Side-chain changes in a minibinder against a hemerythrin domain-containing protein

The target was a hemerythrin domain-containing protein from a Deltaproteobacteria bacterium, possibly one domain of it: MRPRLLPTPAAAPSPLQALLDCHERIRRFCGGMLLLCEQPDPDDPRVVNTAERVARYLRVGLALHAQDEDESVTPRLLALALPDELLAALATQQDEHVTIEALRCEVVLGLERVVSHHTALPVVSMGHLTPLLLSHIDAEERLIFPHIPRLPQDEQQAILRELLARRQSP

The starting binder had 83 residues: MKSLKELSKELKKIADYIKKSGDSKSQIKGVNELFKKVIEKFDTESALEFFLIFLDFHDSLPPEVKKVASEKREKILKSFRKK

Here is the predicted structure of the unmutated complex.
């Protein structure tokens, strides 16, 4: 019998693929929020378990991904001569990150209360966050991410190294 | 009509098969079996079980298996949103 190979943290072949992998995780946990909105019974152990896992993702994983974009990707794109469409997309991204951060904090707080005290699920804030996140990452993939491969290879590799380093530090 | 307890045991057995399998074709077969059982029950609780099963190990799956798992997740969510 061959031993099962657990992948080491899958080294994405590029920063673009690493960011797309992060967006898959966002879509997955948005699915979790949609399910919580459909069955918001705080006494169901599966609802509480799902709330705990969504809260952890929003607290840690989503915050790390926002840092990837704000600290590693956007500054490098802004250093290029930009088409007007990209500049407008980056401005919209920045505005949406502010709103997403506020909703992220509100949803995390509400979900942590569900876990600790079995209170009502934060269905209103999840209902606002979920469609905003989904439309936000769709726009990034259409309008911003296609420009990442246009960066010099050493800049692309620097982005990837920064993404990986961010996840290795507490 | 299967009870939720019996369905949960079946889903966990299939999840264990997927986790322990060494090849992507067997893993895809497992994902499709899991999806079929969730769709047969077609309620929020079985959708939650599917979601929870994949939260822990989705990122460790081969790309072709991840693609199938994501497609099945989206089909469940679409069917669920229609009610």
């Amino acid at each position: 019998m061959r031993p099962r190979l657990l992948p080491t943290p899958a080294a994405a072949p590029s920063p673009l693929q690493a960011l797309l992998d992060c967006h898959e995780r966002i879509r997955r946990f948005c699915g979790g929020m949609l399910l919580l909105c459909e069955q918001p019974d705080p006494d169901d152990p599966r609802v509480v378990n799902t709330a705990e896992r969504v809260a952890r993702y929003l607290r840690v994983g989503l915050a790390l991904h926002a840092q990837d974009e704000d600290e590693s990707v956007t500054p490098r794109l802004l250093a290029l001569a930009l088409p007007d469409e990209l500049l407008a997309a980056l401005a919209t991204q920045q505005d949406e990150h502010v709103t997403i951060e506020a909703l992220r904090c509100e949803v995390v707080l509400g979900l942590e209360r569900v876990v600790s005290h079995h209170t009502a699920l934060p269905v209103v804030s999840m209902g606002h966050l979920t469609p905003l996140l989904l439309s936000h990452i769709d726009a990034e993939e259409r309008l911003i991410f296609p420009h990442i491969p246009r960066l010099p290879q050493d800049e692309q590799q620097a982005i990837l190294r920064e993404l990986l380093a961010r996840r290795q530090s507490p | 009509m299967k009870s939720l307890k019996e369905l949960s045991k079946e889903l966990k057995k299939i999840a264990d098969y997927i986790k322990k399998s060494g090849d992507s074709k067997s893993q895809i077969k497992g994902v499709n079996e899991l999806f079929k059982k969730v769709i047969e029950k077609f309620d929020t609780e079985s959708a939650l079980e599917f979601f929870l099963i994949f939260l822990d190990f989705h990122d460790s799956l081969p790309p072709e298996v991840k693609k199938v798992a994501s497609e099945k997740r989206e089909k469940i969510l679409k069917s669920f949103r229609k009610k």

The site was mostly helical. Target residues Phe29, Gly31, Gly32, Leu34, Leu35 and Thr50 formed an uncharged patch, bordered by Arg25, Arg28, Arg46, Arg53, Glu24 and Glu38, and the binder met it with its third and fourth helices. All structures and effects on binding here were computed, not measured. Each design was built on and compared with the best so far, called the reference.

The first design was Phe51Met/Ser60Asn, in the binder's third helix. Phe51 lay against target Phe29, Gly32, Leu35 and Thr50, while Ser60 had no consistent partner. With these changes, predicted affinity fell sharply, and the binder could no longer be placed reliably. Losing the flat ring was the likelier cause, though neither change was tested alone.

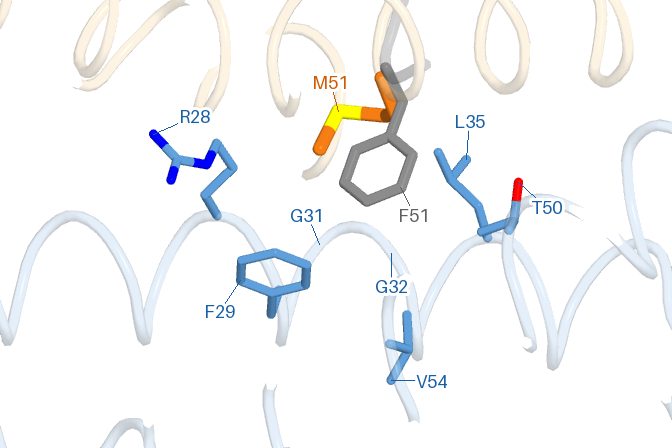
Phe51Met near target Phe29, Gly32 and Thr50, with the old side chain gray, the new one orange and target residues blue. Only one of the repeated predictions is pictured each time, with dashes for its possible hydrogen bonds; the description keeps to bonds found in a majority of the models.

Thr44Met altered a third-helix residue that touched target Gln39. It weakened the modelled interaction. Methionine reached target Leu35, Glu38 and Pro40 instead, but ordering such a long, flexible chain may have cost more than it returned.

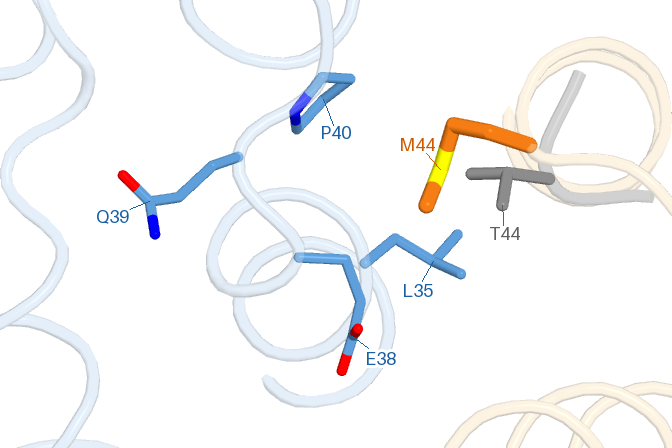
Thr44Met with target Leu35, Glu38, Gln39 and Pro40.

Thr44Val/Leu55Asp replaced the same threonine and a third-helix leucine resting on target Phe29 and Arg53. Predicted binding went up substantially, and this became the reference. Val44 touched target Glu38 and Gln39, and Asp55 formed a salt bridge with Arg53. A carboxylate probably suited this arginine-rich border better than leucine, although valine may have contributed.

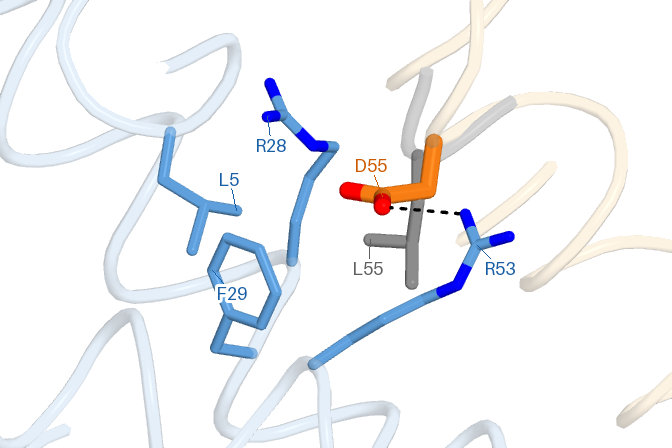
Leu55Asp with target Arg28, Phe29 and Arg53.

Next came Leu48Asn/Phe80Tyr. Leu48, in the third helix, sat among target Leu35, Gln39, Arg46 and Thr50; Phe80, in the fourth, met Leu35 and Glu38. The pair seemed to diminish computed affinity greatly. Asn48 made only a hydrogen bond to target Thr50, and Tyr80 kept only Leu35. The polar contact presumably could not repay the lost packing.

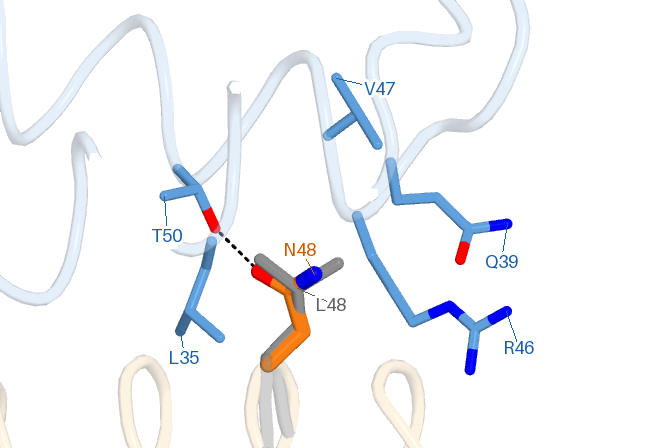
Leu48Asn with target Leu35, Arg46 and Thr50.

Phe51Glu/Ser70Lys replaced the ring over target Phe29, Gly32 and Thr50 and a fourth-helix serine hydrogen-bonded to target Glu24. Expected affinity was far lower than the reference's, and no dependable complex emerged. Burying a charge against the uncharged patch was a plausible cause, with the lysine's share unknown.

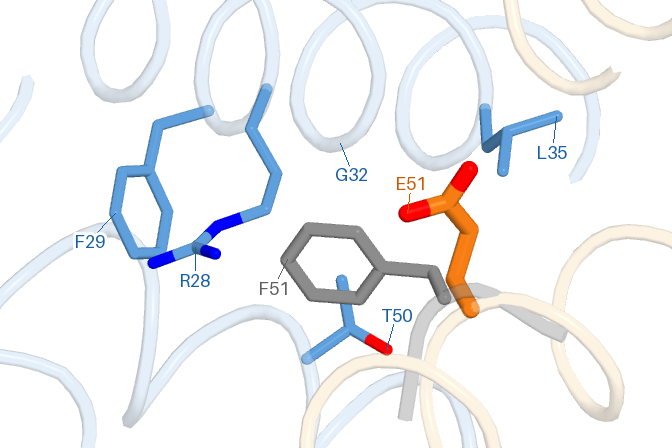
Phe51Glu with target Phe29, Gly32 and Thr50.

Arg73Phe, in the fourth helix, removed an arginine that paired with target Glu24 but also pressed against the like-charged Arg28. With it introduced, predicted affinity rose, and the change was kept. Phe73 lay on target Arg28, Gly31 and Leu35. It likely relieved repulsion while covering the surface that glycine, lacking a side chain, leaves open.

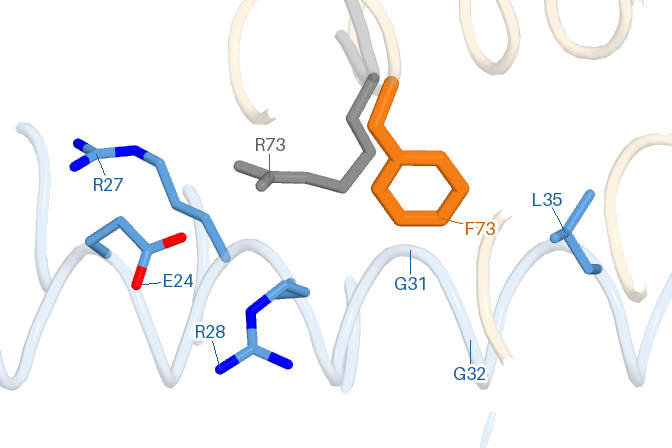
Arg73Phe with target Glu24, Arg28, Gly31 and Leu35.

Leu4Arg/Leu48Phe changed a first-helix leucine that grazed target Arg46, along with the leucine among target Leu35, Gln39, Arg46 and Thr50. The pair left the modelled interaction about the same and was not kept. Arg4 found no lasting partner, while Phe48 traded target Gln39 for Leu36 and Val47. There was apparently room for a larger hydrophobic group.

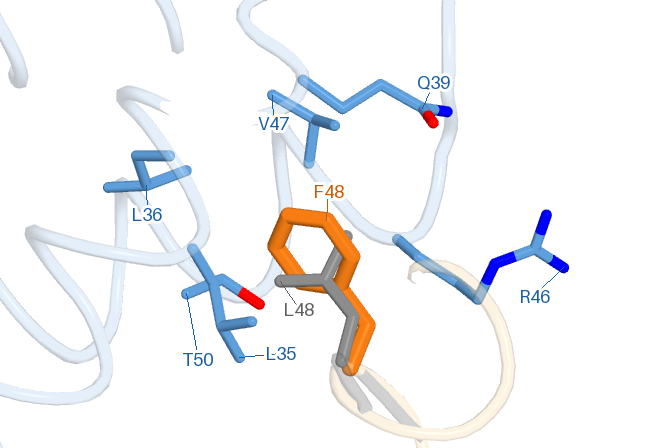
Leu48Phe with target Leu35, Leu36, Val47 and Thr50.

Ser70Asp replaced the serine bonded to target Glu24. Predicted binding was flat, so the reference stood. Aspartate sat near that glutamate's like charge, and binder His58 switched its hydrogen bond from target Glu24 to Arg28, suggesting an adaptable edge.

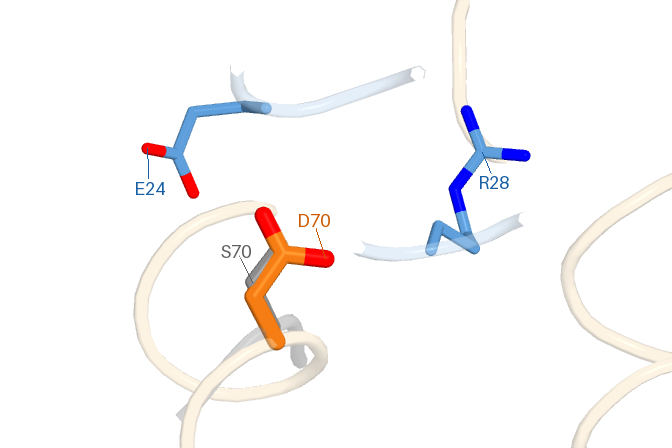
Ser70Asp with target Glu24 and Arg28.

Val44Ile/Phe80Asn changed two residues touching target Leu35 and Glu38, the valine also reaching Gln39. This appeared to reduce computed affinity. Ile44 kept the same partners, whereas Asn80 merely brushed target Glu38, so the missing ring was the more probable cause.

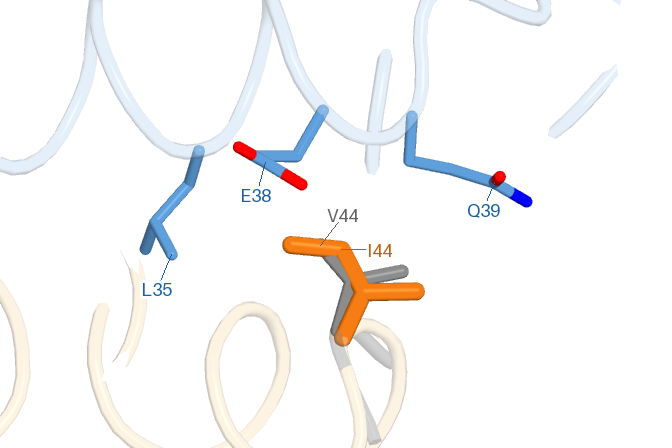
Val44Ile with target Leu35, Glu38 and Gln39.

In Lys25Glu/His58Phe, the second-helix lysine had no regular target contact, and the third-helix histidine bonded to target Glu24 and leaned on Arg28. Expected affinity was much the same as that of the reference, which stayed. Binder Glu25 remained unengaged, and Phe58 touched both of the histidine's partners, its packing perhaps offsetting the lost hydrogen bond.

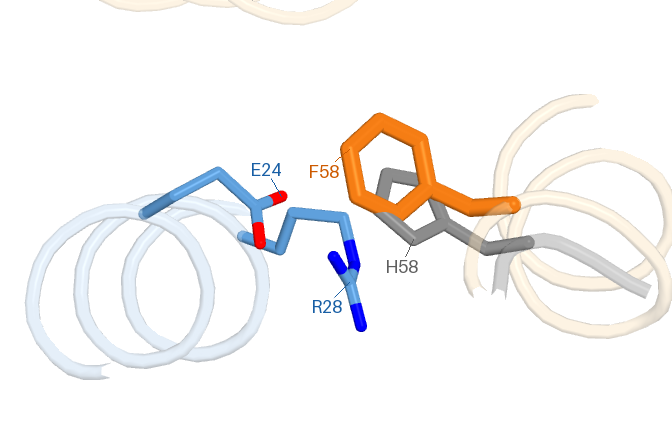
His58Phe with target Glu24 and Arg28.

Phe51Ile/Leu77Asn replaced the ring, now against target Arg28, Phe29, Gly32 and Thr50, and a fourth-helix leucine on target Gly31 and Leu35. With both introduced, predicted affinity dropped steeply, and the binder's placement became uncertain. Either change could have disrupted the hydrophobic core of the interface.

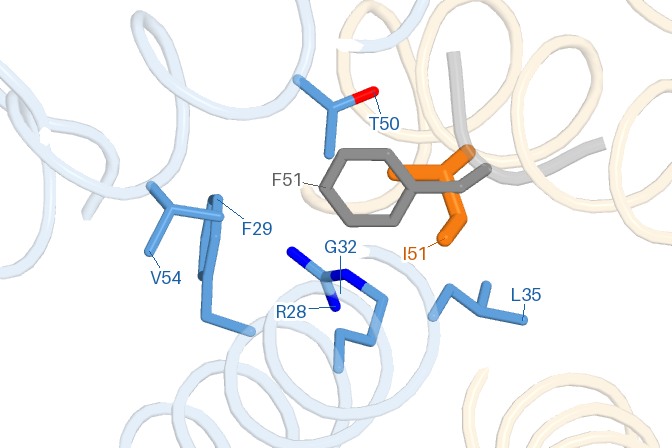
Phe51Ile with target Arg28, Phe29, Gly32 and Thr50.

Phe51Arg changed that same ring alone. It greatly weakened the modelled interaction, leaving no trustworthy arrangement from which to read contacts. Repulsion from target Arg28 may have mattered, but the methionine, glutamate and isoleucine designs suggested a broader need for a flat aromatic face over target Gly32.

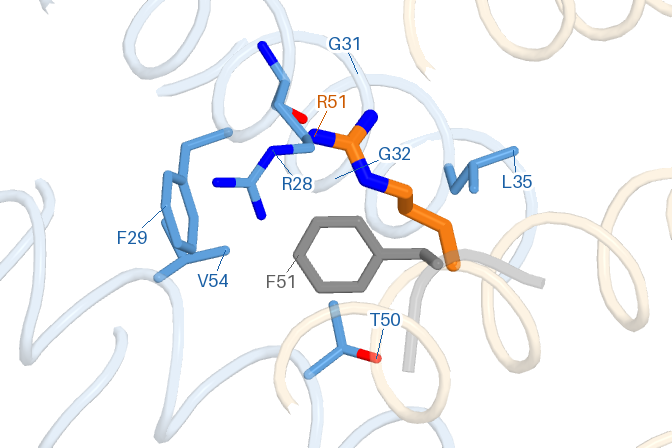
Phe51Arg, laid onto the earlier design's pose, with target Arg28, Phe29 and Gly32.

Leu77Val shortened the side chain on target Gly31 and Leu35. Predicted binding went up, making this the reference. Valine retained both partners and added target Leu34, perhaps because its compact shape fitted more snugly against the helix.

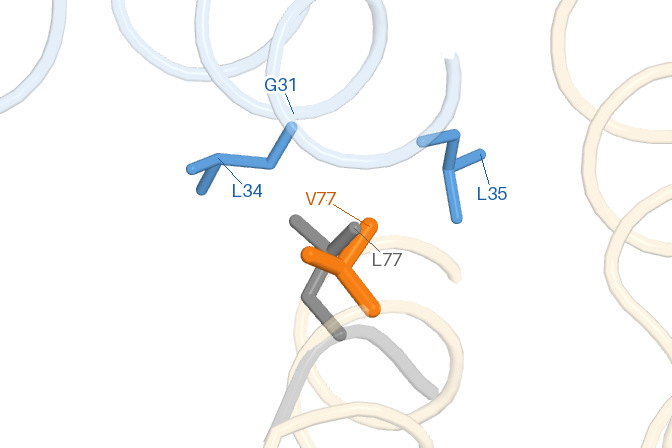
Leu77Val with target Gly31, Leu34 and Leu35.

Val77Asn then replaced that valine between target Gly31, Leu34 and Leu35. It seemed to cut computed affinity severely. Asparagine touched only the glycine; an amide was presumably a poor partner for the leucines and costly to strip of water.

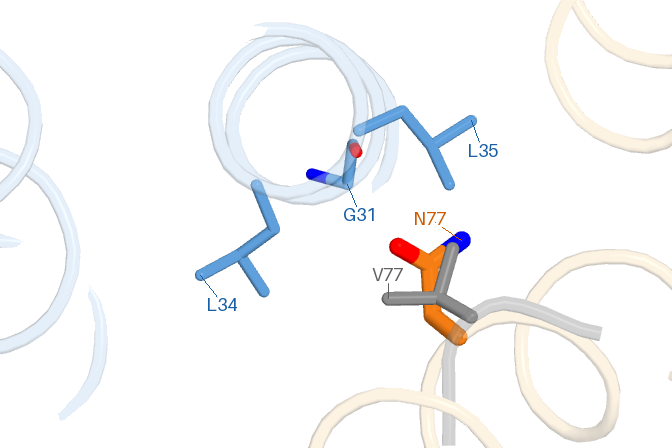
Val77Asn with target Gly31, Leu34 and Leu35.

Ser46Leu altered a third-helix serine with no persistent target contact. Expected affinity was about level with the reference's, and serine stayed. Leucine did not engage the target either, and the contact shifts elsewhere had no evident net effect.

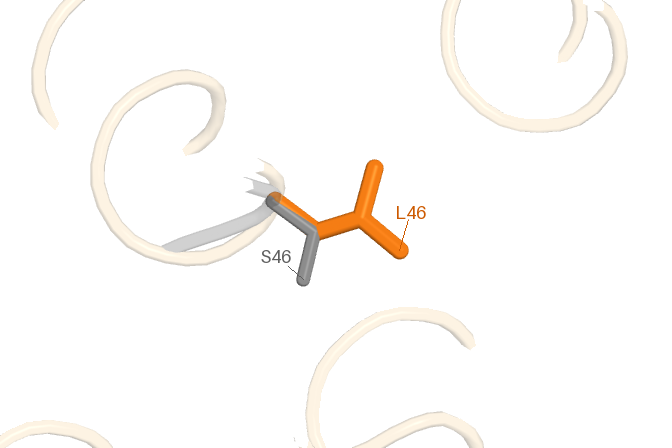
Ser46Leu, with no target residue close enough to draw.

His58Phe was then tried alone, where the histidine rested on target Arg28. With it introduced, predicted affinity held steady, and it was not adopted. The ring touched target Glu24 and Arg28, but binder Asp55 lost a salt bridge it had acquired with Arg28, possibly an even trade.

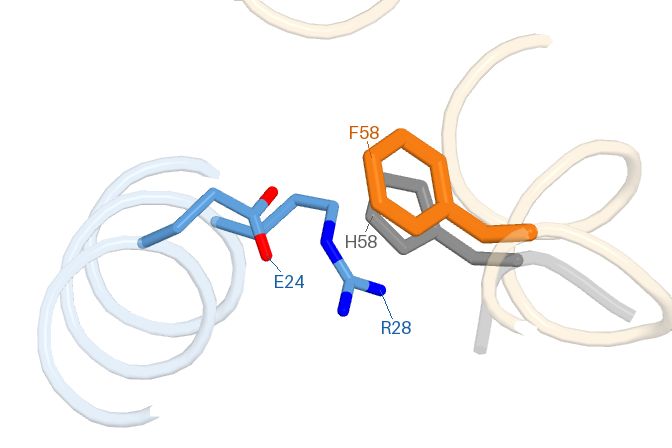
His58Phe beside target Glu24 and Arg28.

Asp55Leu/Val77Ile changed the aspartate bridging target Arg28 and Arg53 and the valine on target Gly31, Leu34 and Leu35. The pair weakened the modelled interaction drastically. Leu55 lay on target Phe29 and Arg53 without salt bridges, Ile77 missed Leu34, and binder Leu52 lost its packing and backbone hydrogen bond to Arg53. This again pointed to the value of an acid at binder position 55, without isolating it.

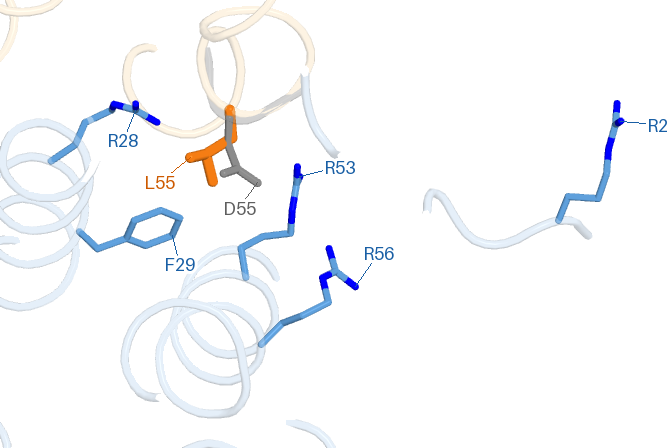
Asp55Leu with target Arg28, Phe29 and Arg53.

Glu45Ala trimmed a third-helix glutamate that hydrogen-bonded to target Gln39, touched Arg46 and lay near the like-charged Asp44. Predicted binding was essentially flat, and the reference stood. Alanine only skimmed target Gln39 and Arg46, so lost contacts and relieved repulsion may have cancelled.

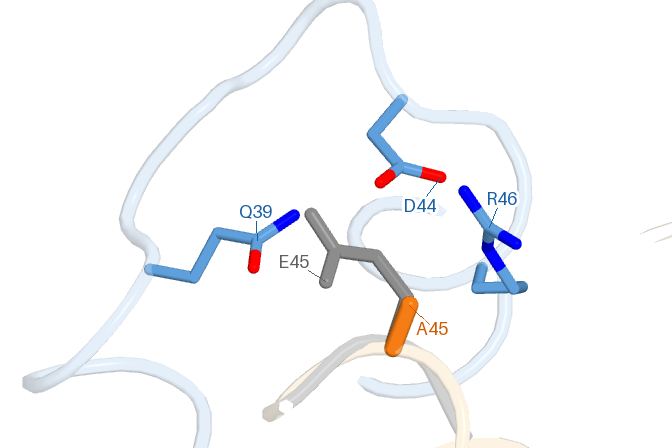
Glu45Ala with target Gln39, Asp44 and Arg46.

The best design carried Thr44Val/Leu55Asp/Arg73Phe/Leu77Val, had a confidently modelled interface, and was predicted to bind far better than the start: MKSLKELSKELKKIADYIKKSGDSKSQIKGVNELFKKVIEKFDVESALEFFLIFDDFHDSLPPEVKKVASEKFEKIVKSFRKK

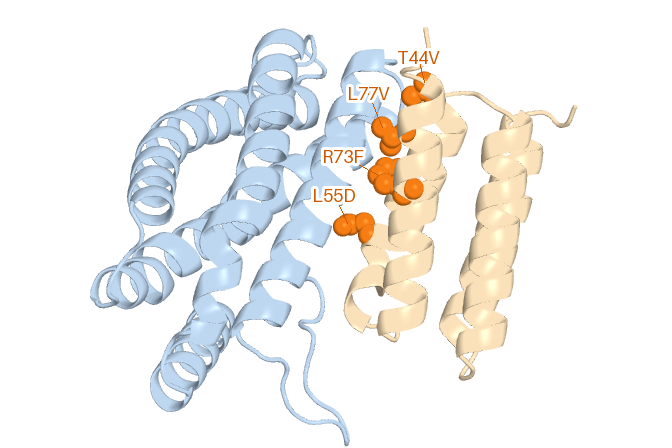
The final complex, with the target pale blue, the binder pale orange and side chains differing from the start as orange spheres.

Overall, the predictions favored a hydrophobic binder face over the target's Phe29 to Leu35 stretch and Thr50. On the binder, that meant phenylalanines at 51 and 73 over the glycines, a compact valine at 77, and probably a large nonpolar residue at 48 and phenylalanine at 80. Around this core they favored acids facing the target's arginines, with binder Asp55 between Arg28 and Arg53. Binder Leu52 and the salt bridges from Asp56, Asp59 and Lys83 to target Arg53, Arg25 and Glu38 also belonged to the interface, but were never varied.

Binder positions 4, 25, 45, 46, 58 and 70 tolerated the changes tried, and 44 seemed to accept a short branched side chain. The predictions argued against methionine at 44, replacing Phe51, and a polar amide at 77. On the weaker evidence of paired changes, they also argued against asparagine at 48 or 80 and giving up the charge at 55.